# Tuning a nanobody against a Psychromonas DUF3316 protein

The target is a DUF3316 domain-containing protein from an uncultured Psychromonas species, and the sequence used may be just one domain of it. The site is a largely helical surface, with both greasy and charged side chains, and a loop running alongside it.

Target sequence: MRMTTIKTALIASTMAILSTQAFASNTTTHQATRVVPTADMTSKAAAYDLAFDKLAILKTASPTELNNDLGRVAVNYPNSVELNDGAYITVAEKMNANGNTVYTGLVNVSVTFDMAD

The binder is a 124-residue nanobody (VHH), numbered sequentially along its chain rather than by an antibody scheme.

Starting nanobody: EVQLVESGGGLVQPGGSLRLSCAASGRTFSRYAMGWYRQAPGKGRELVAGIRSDGDTLGYADSVKGRFTISRDNAKNTLYLQMNSLRPEDTAVYYCAFLPLFGSSSSGGSADYWGQGTLVTVSS

Predicted structure:
């Protein structure tokens, strides 16, 4: 094969490889982090308790429920959403407009999901 | 879809009692913490009482402690609020809610899960 023909053959081989790899590697895996607040509570202990309940619900949610609850991180493959290890809870103390102290539980999670490329 | 139906409100004299009920559907009731909110005329909604999925209390607003009791029956998918020693300032529309559904990143999620409420009027 001459130099020009070799380039043409490599392009054809690359196109066949890309076709095969496109079917085999249509998706890529991504991660996202989310902070999901709970209802405000009048005590820090109650805010932690509610956030713990919310995290337990997220851990047992279906992939599509998890995706919806976390703001639809996965558009193309909502069933690919999985909750990663290492979730944690924090509590934000704030003063509302009436001057009352309230506590917001914050569920900190990360997820893995697939996207089309 | 989440549906919440409150009932048991009415007109009562000061010092009287009422028991509110909330029928909940669209999620597995026994897995969720629940709460009662109230909204007096011209005011925002406020949390009155919360209860864990297992029946332990999350707490009460200071204004109702010792007078109101939150409870649940997971077999009947029903939340209750026993209100005793009612005062005129307890006059409000009362709403139940799935507490863990608040604060979703979809901005209307918690607001989309309100029922019509049940009116409690405490007047002599």
């Amino acid at each position: 094969m001459r130099m020009t023909t070799i380039k043409t053959a490599l392009i054809a081989s690359t196109m066949a490889i890309l076709s095969t790899q496109a079917f085999a590697s249509n998706t890529t895996t991504h991660q996202a982090t989310r902070v999901v607040p709970t209802a405000d509570m009048t005590s820090k202990a109650a805010a932690y308790d509610l956030a713990f309940d919310k995290l337990a619900i997220l851990k047992t949610a279906s992939p599509t429920e998890l995706n919806n609850d976390l703001g639809r991180v996965a558009v193309n493959y909502p069933n690919s959403v999985e909750l990663n290890d290492g979730a944690y809870i924090t509590v934000a103390e704030k003063m509302n407009a009436n001057g009352n102290t309230v506590y917001t539980g914050l569920v900190n999670v990360s997820v893995t999901f697939d996207m089309a490329d | 879809e989440v549906q919440l139906v409150e009932s048991g409100g009415g007109l009562v004299q000061p010092g009287g009692s009422l028991r509110l009920s909330c029928a909940a559907s669209g999620r597995t009731f026994s897995r969720y913490a629940m709460g009662w909110y109230r909204q007096a005329p011209g005011k925002g909604r406020e949390l009155v009482a919360g209860i864990r999925s297992d029946g332990d209390t999350l707490g009460y607003a200071d204004s109702v402690k010792g007078r109101f009791t939150i409870s649940r029956d997971n077999a009947k998918n029903t939340l209750y609020l026993q209100m005793n020693s009612l005062r005129p300032e307890d006059t409000a529309v009362y709403y139940c809610a799935f507490l863990p559904l608040f604060g979703s990143s979809s901005s209307g999620g918690s607001a989309d899960y309100w029922g019509q409420g049940t009116l409690v009027t405490v007047s002599s």

Nothing here was measured at the bench, and every structure and effect is a computational prediction. Each mutant is built on the best design so far, called the reference, and compared with it.

In the starting model, the nanobody's CDR1 residues Arg31 and Tyr32 meet target Thr60 and Ile57, respectively. Framework Leu47 and CDR2 Leu58 cover target Met41. CDR3 reaches the target's loop at Ala39 and its helix at Leu50, Lys54 and Ile57.

## CDR2 and the patch at target Met41

The mutant p.Leu58Asp + p.Gly103Asp is predicted to be severely damaging. Binder Leu58 normally lies against target Met41 and Ala46, while Gly103 in CDR3 only grazes target Val36 and Pro37. With both aspartates present, the model cannot place the nanobody reliably, so there are no new contacts to read. Burying a carboxylate on a nonpolar patch is a plausible cause, but the lost glycine could also contribute.

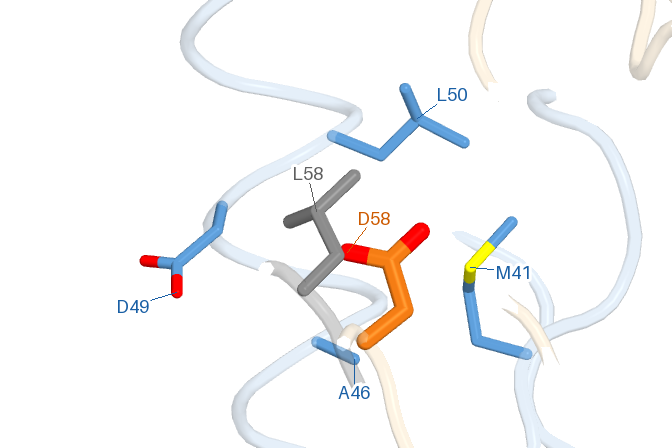
The p.Leu58Asp substitution near target Met41, Ala46, Asp49 and Leu50, with the old side chain in gray, the new one in orange and target residues in blue. In every panel, a dashed line is a polar contact in that particular model; the text goes by what most predictions agree on, which may be fewer bonds.

On its own, p.Leu58Asn is predicted to weaken binding greatly. Again no dependable binding mode emerges. Asparagine is close to leucine in size and has no charge, so polarity alone seems enough to spoil the contact with target Met41 and Ala46, whose side chains offer an amide little to hydrogen-bond with. The starting design remains the reference.

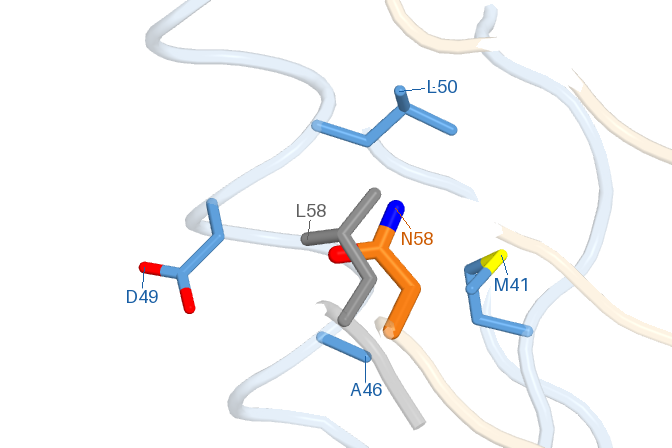
The p.Leu58Asn substitution with target Met41, Ala46, Asp49 and Leu50.

## CDR3 and CDR2 along the target helix

With p.Pro100Val, the complex is predicted to be strongly stabilized. Valine keeps the proline's contacts with target Leu50, Lys54 and Ile57, but the nanobody settles differently. Binder Arg52 comes to rest against target Asp49, and Phe102 leaves target Ala39 for Val36 and the Lys54 side chain. The backbone hydrogen bonds from binder positions 100 and 102 to Lys54 disappear, as does the bond from Arg31 to target Thr60.

Since position 100 touches the same residues as before, the benefit may come from releasing proline's constraint on the backbone and letting CDR3 seat itself better. This mutant becomes the reference.

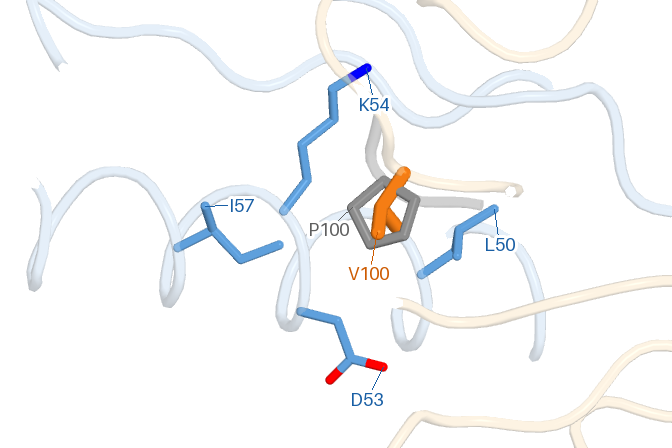
The p.Pro100Val substitution with target Leu50, Asp53, Lys54 and Ile57.

The CDR2 substitution p.Arg52Ser is predicted to weaken binding. In the reference, the arginine forms salt bridges with target Asp49 and Asp53, whereas serine only just reaches Asp53. The nanobody shifts, and Arg31 picks up target Ile57 and a salt bridge to Glu65. However, binder Tyr32, Val100 and Phe102 lose target Ile57, Leu50 and Val36, respectively. A long cationic side chain suits two aspartates a helical turn apart, and it probably helps hold the other loops in place. Arg52 stays.

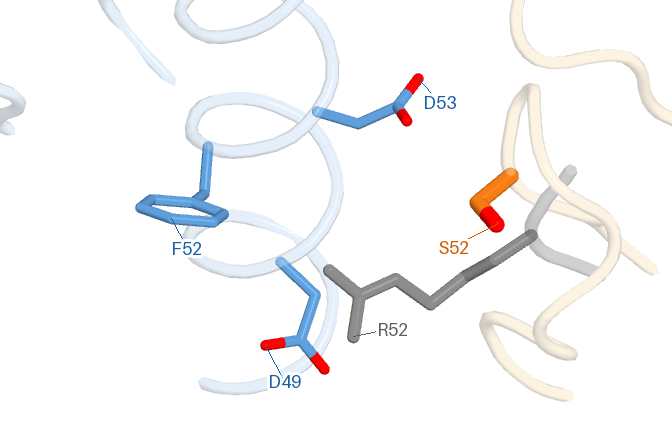
The p.Arg52Ser substitution with target Asp49, Phe52 and Asp53.

In CDR3, p.Leu99Ser + p.Leu101Ile is predicted to destabilize the complex badly. Binder Leu99 had spanned target Ala39, Met41 and Leu50, while Leu101 made only glancing contact with Lys54. The mutant's placement is too uncertain to interpret. Putting a small hydroxyl where a leucine linked the target's loop and helix is the likelier problem, although the pair does not separate the two effects.

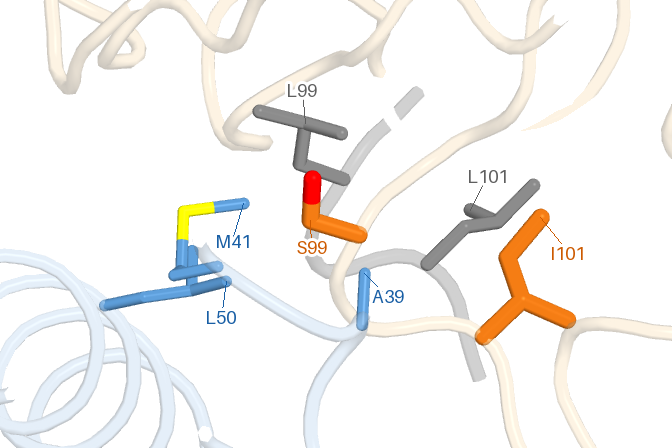
The p.Leu99Ser and p.Leu101Ile substitutions with target Ala39, Met41 and Leu50.

The pair p.Leu58Met + p.Leu99Phe is predicted to be highly damaging. In this reference, binder Leu58 touches target Ala46, and Leu99 sits among Ala39, Met41 and Leu50. Both replacements are hydrophobic, yet the model finds no convincing way to dock the mutant. Shape may therefore matter as well as greasiness: an aromatic ring could be too bulky, or methionine could fit less snugly. Both leucines are retained.

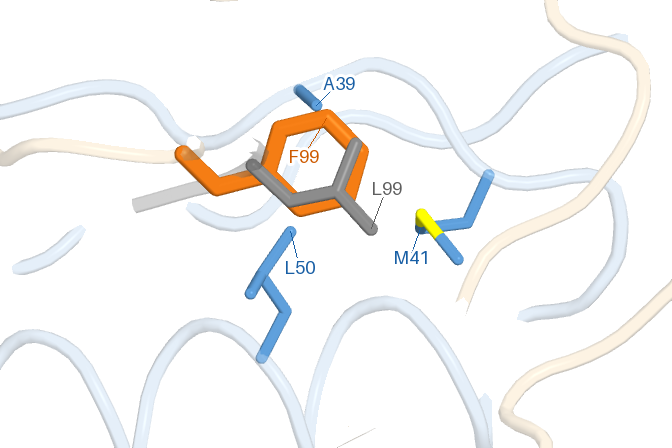
The p.Leu99Phe substitution with target Ala39, Met41 and Leu50.

## CDR3 and the target loop around Thr38

The combination p.Val100Leu + p.Ser110Pro is predicted to strengthen binding substantially. Binder Leu100 keeps target Leu50 and Lys54, trades Ile57 for Asp53 and makes a backbone hydrogen bond to Lys54. Position 110 only brushes target Ala39, whether it is serine or proline. As the nanobody repositions, Leu101 gains target Thr38 and Ala39, and Phe102 lets go of Val36.

Leucine's longer reach may suit the helix face, and proline may stiffen CDR3, but this mutant cannot divide the credit. Both substitutions enter the reference.

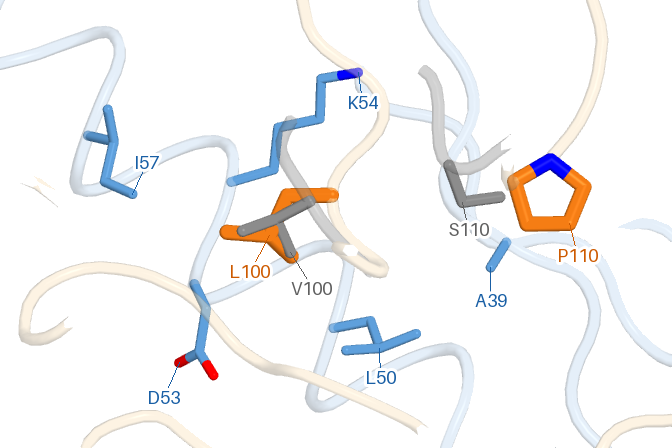
The p.Val100Leu and p.Ser110Pro substitutions with target Ala39, Leu50, Asp53, Lys54 and Ile57.

For p.Arg31Asn + p.Leu101Ile, the prediction is a less stable complex. Binder Arg31 had leaned on target Ile57, which the shorter asparagine hardly reaches. Ile101 keeps the backbone hydrogen bond to target Lys54 but loses the leucine's contacts with Pro37, Thr38 and Ala39. The binding mode also shifts, and Leu100 loses its own bond to Lys54. Branching next to the backbone may be awkward at position 101, or the shorter CDR1 side chain may be responsible. Neither substitution is kept.

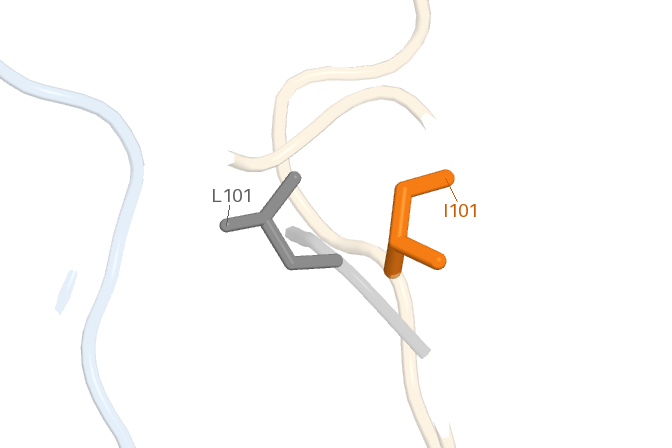
The p.Leu101Ile substitution, with the old binder laid onto the new pose and no target residue close enough to be drawn.

Introducing p.Leu99Arg + p.Pro110Leu is predicted to weaken binding drastically. In the reference, binder Leu99 contacts target Ala39 and Leu50 and makes a backbone-to-backbone hydrogen bond with Ala39, while Pro110 sits at the fringe of that alanine. No trustworthy arrangement is found for the mutant. Arginine would bring bulk and charge into a nonpolar spot, and removing the proline could loosen CDR3 as well.

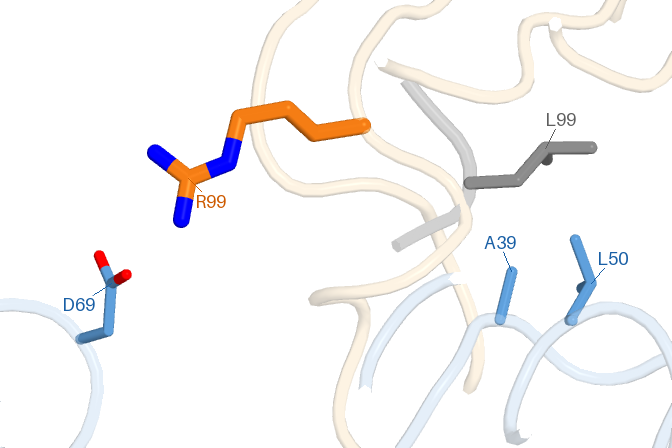
The p.Leu99Arg substitution, laid onto the earlier design's pose, with target Ala39, Leu50 and Asp69.

## The CDR3 tip and the region around target Lys54

The mutant p.Arg31Val + p.Phe102Glu is predicted to destabilize the complex markedly. Val31 retains only a faint contact with target Ile57. Binder Phe102 had lain against the target's Lys54, Ile57, Leu58 and Asp69, but glutamate merely skims Asn68. The nanobody moves, and although Leu100 gains target Ile57, Leu99 loses its backbone bond to Ala39 and Leu101 comes off Thr38 and Ala39. The weaker hold on the target loop may explain the result, but it cannot be pinned on either substitution.

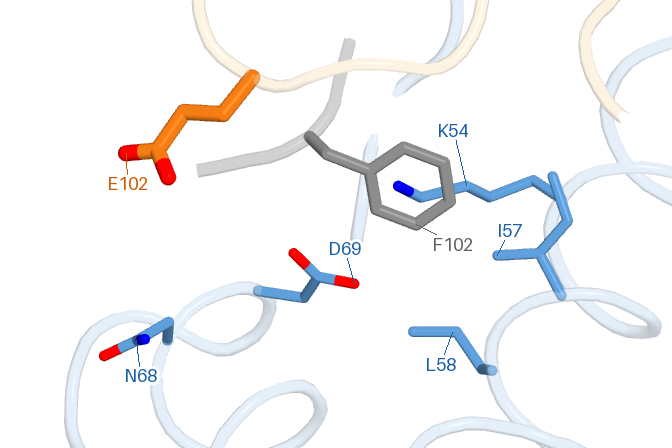
The p.Phe102Glu substitution with target Lys54, Ile57, Leu58, Asn68 and Asp69.

The pair p.Leu101Gly + p.Phe102Asp is predicted to be advantageous. Gly101 gives up the leucine's contacts with target Pro37, Thr38 and Ala39 but preserves the backbone hydrogen bond to Lys54. Asp102 abandons the phenylalanine's broad contact and only lightly touches target Lys54 and Asp69. Meanwhile, binder Leu100 and Pro110 both gain target Thr38, and Leu100 loses its backbone bond to Lys54.

The contacts alone do not explain the gain well. Perhaps glycine lets the rest of CDR3 close in on Thr38. The result also shows that neither losing Phe102 nor placing an acid there is necessarily harmful. This mutant is the new reference.

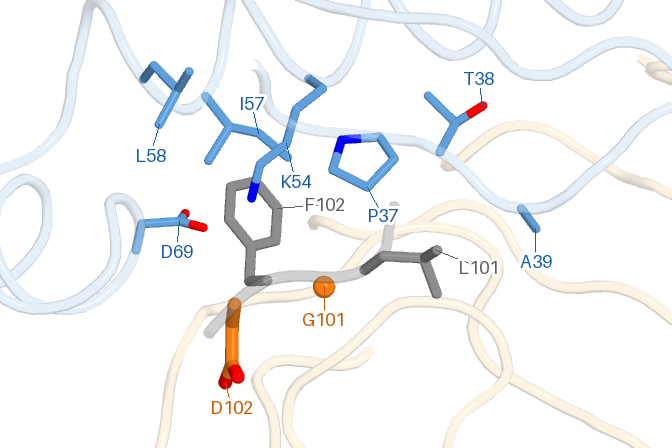
The p.Leu101Gly and p.Phe102Asp substitutions with target Pro37, Thr38, Ala39, Lys54, Ile57, Leu58 and Asp69.

## Binder contacts at target Thr38 and the neighboring helix

The reversion p.Pro110Ser is predicted to be very damaging. Proline contacts both target Thr38 and Ala39, while serine keeps only Ala39, and binder Leu100 loses Thr38 too. This single substitution shows that Pro110 matters in the current background. Its ring probably supplies a small nonpolar surface and also holds CDR3 in a shape that brings Leu100 to the target loop.

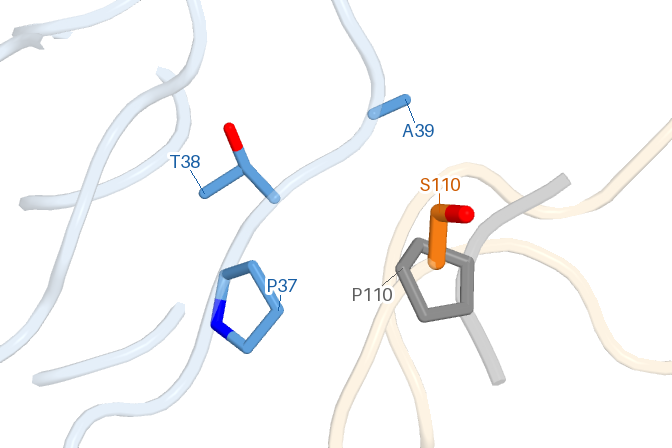
The p.Pro110Ser substitution with target Pro37, Thr38 and Ala39.

A much weaker interaction is predicted for p.Tyr32Gly + p.Leu100Val. Without its ring, binder position 32 all but loses target Ile57. Val100 still touches target Thr38, Leu50 and Lys54, but no longer Asp53. New polar contacts do not compensate: a salt bridge from binder Arg31 to target Glu65, and backbone hydrogen bonds from Gly103 to target Asn68 and Asp69. Valine served at position 100 earlier, so the missing tyrosine is a reasonable suspect, though both changes remove packing.

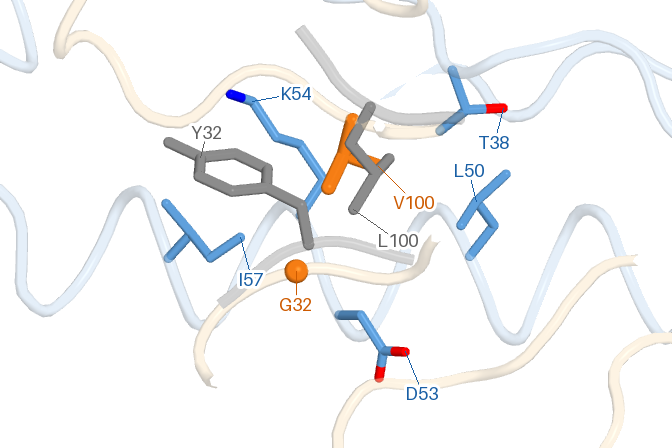
The p.Leu100Val and p.Tyr32Gly substitutions with target Thr38, Leu50, Asp53, Lys54 and Ile57.

Together, p.Leu100Phe + p.Gly101Ala are predicted to destabilize the complex considerably. Phe100 keeps target Leu50, Asp53 and Lys54 but exchanges Thr38 for Ile57, so it no longer links helix and loop. Ala101 loses the backbone hydrogen bond to Lys54. Leucine and isoleucine both made that bond in earlier backgrounds, so glycine is not strictly required for it, and the larger ring next door may be displacing the backbone.

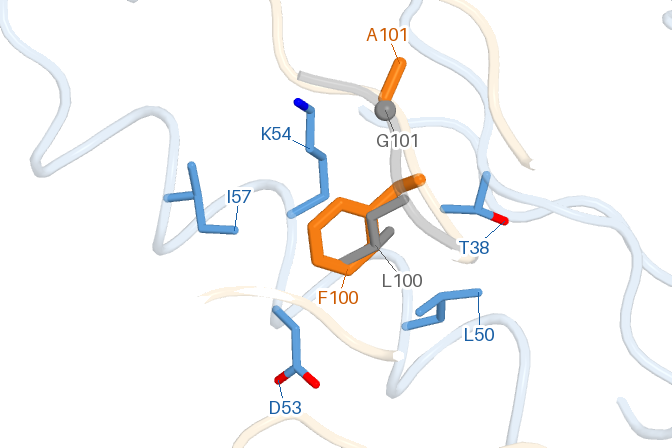
The p.Leu100Phe and p.Gly101Ala substitutions with target Thr38, Leu50, Asp53, Lys54 and Ile57.

The single substitution p.Leu100Glu is predicted to weaken binding sharply. Glutamate still lies against target Leu50 and Lys54 and reaches Ile57, but it loses Thr38 and brings its negative charge close to Asp53. The nanobody shifts, and Arg31 regains a hydrogen bond to target Thr60. Although the nearby lysine might look like a partner for an acid, repulsion from Asp53 and poorer nonpolar packing appear to dominate. Leu100 stays.

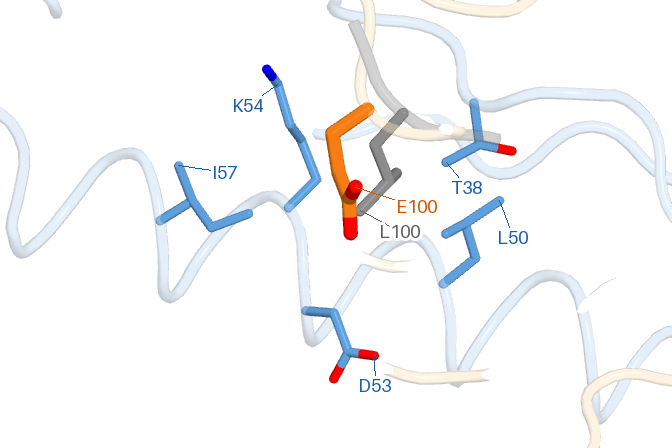
The p.Leu100Glu substitution with target Thr38, Leu50, Asp53, Lys54 and Ile57.

## The whole interface

The best design carries p.Pro100Leu + p.Leu101Gly + p.Phe102Asp + p.Ser110Pro, all in CDR3. It is predicted to bind far more strongly than the starting nanobody, and its interface is modelled with confidence.

Final nanobody: EVQLVESGGGLVQPGGSLRLSCAASGRTFSRYAMGWYRQAPGKGRELVAGIRSDGDTLGYADSVKGRFTISRDNAKNTLYLQMNSLRPEDTAVYYCAFLLGDGSSSSGGPADYWGQGTLVTVSS

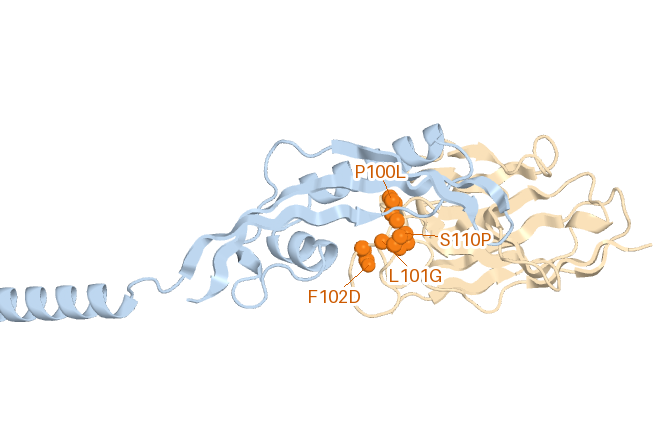
The whole final complex, with the target in pale blue, the binder in pale orange and side chains that differ from the start as orange spheres.

The predictions favor a binder that grips the target's loop and helix together with aliphatic side chains. Binder Leu99 covers target Ala39 and Leu50 and bonds to the Ala39 backbone, Leu100 spans from Thr38 to Leu50, Asp53 and Lys54, and Pro110 rests on Thr38 and Ala39. Position 101 contributes a backbone hydrogen bond to Lys54, with glycine favored there in combination with Asp102.

Around this core, the models favor leucine at binder position 58 for target Met41 and Ala46, and arginine at 52 for target Asp49 and Asp53. Binder Tyr32 covers target Ile57, though it was only changed as part of a pair, and the untested Leu47 adds contact with Met41.

The clearest things to avoid are a polar residue at binder position 58, an acid or the original proline at 100, and serine at 52 or 110. Every replacement of Leu99 and the phenylalanine at 100 also fared poorly, but always alongside another substitution. Across these models, extra polar contacts at the edge do not make up for lost packing near the center.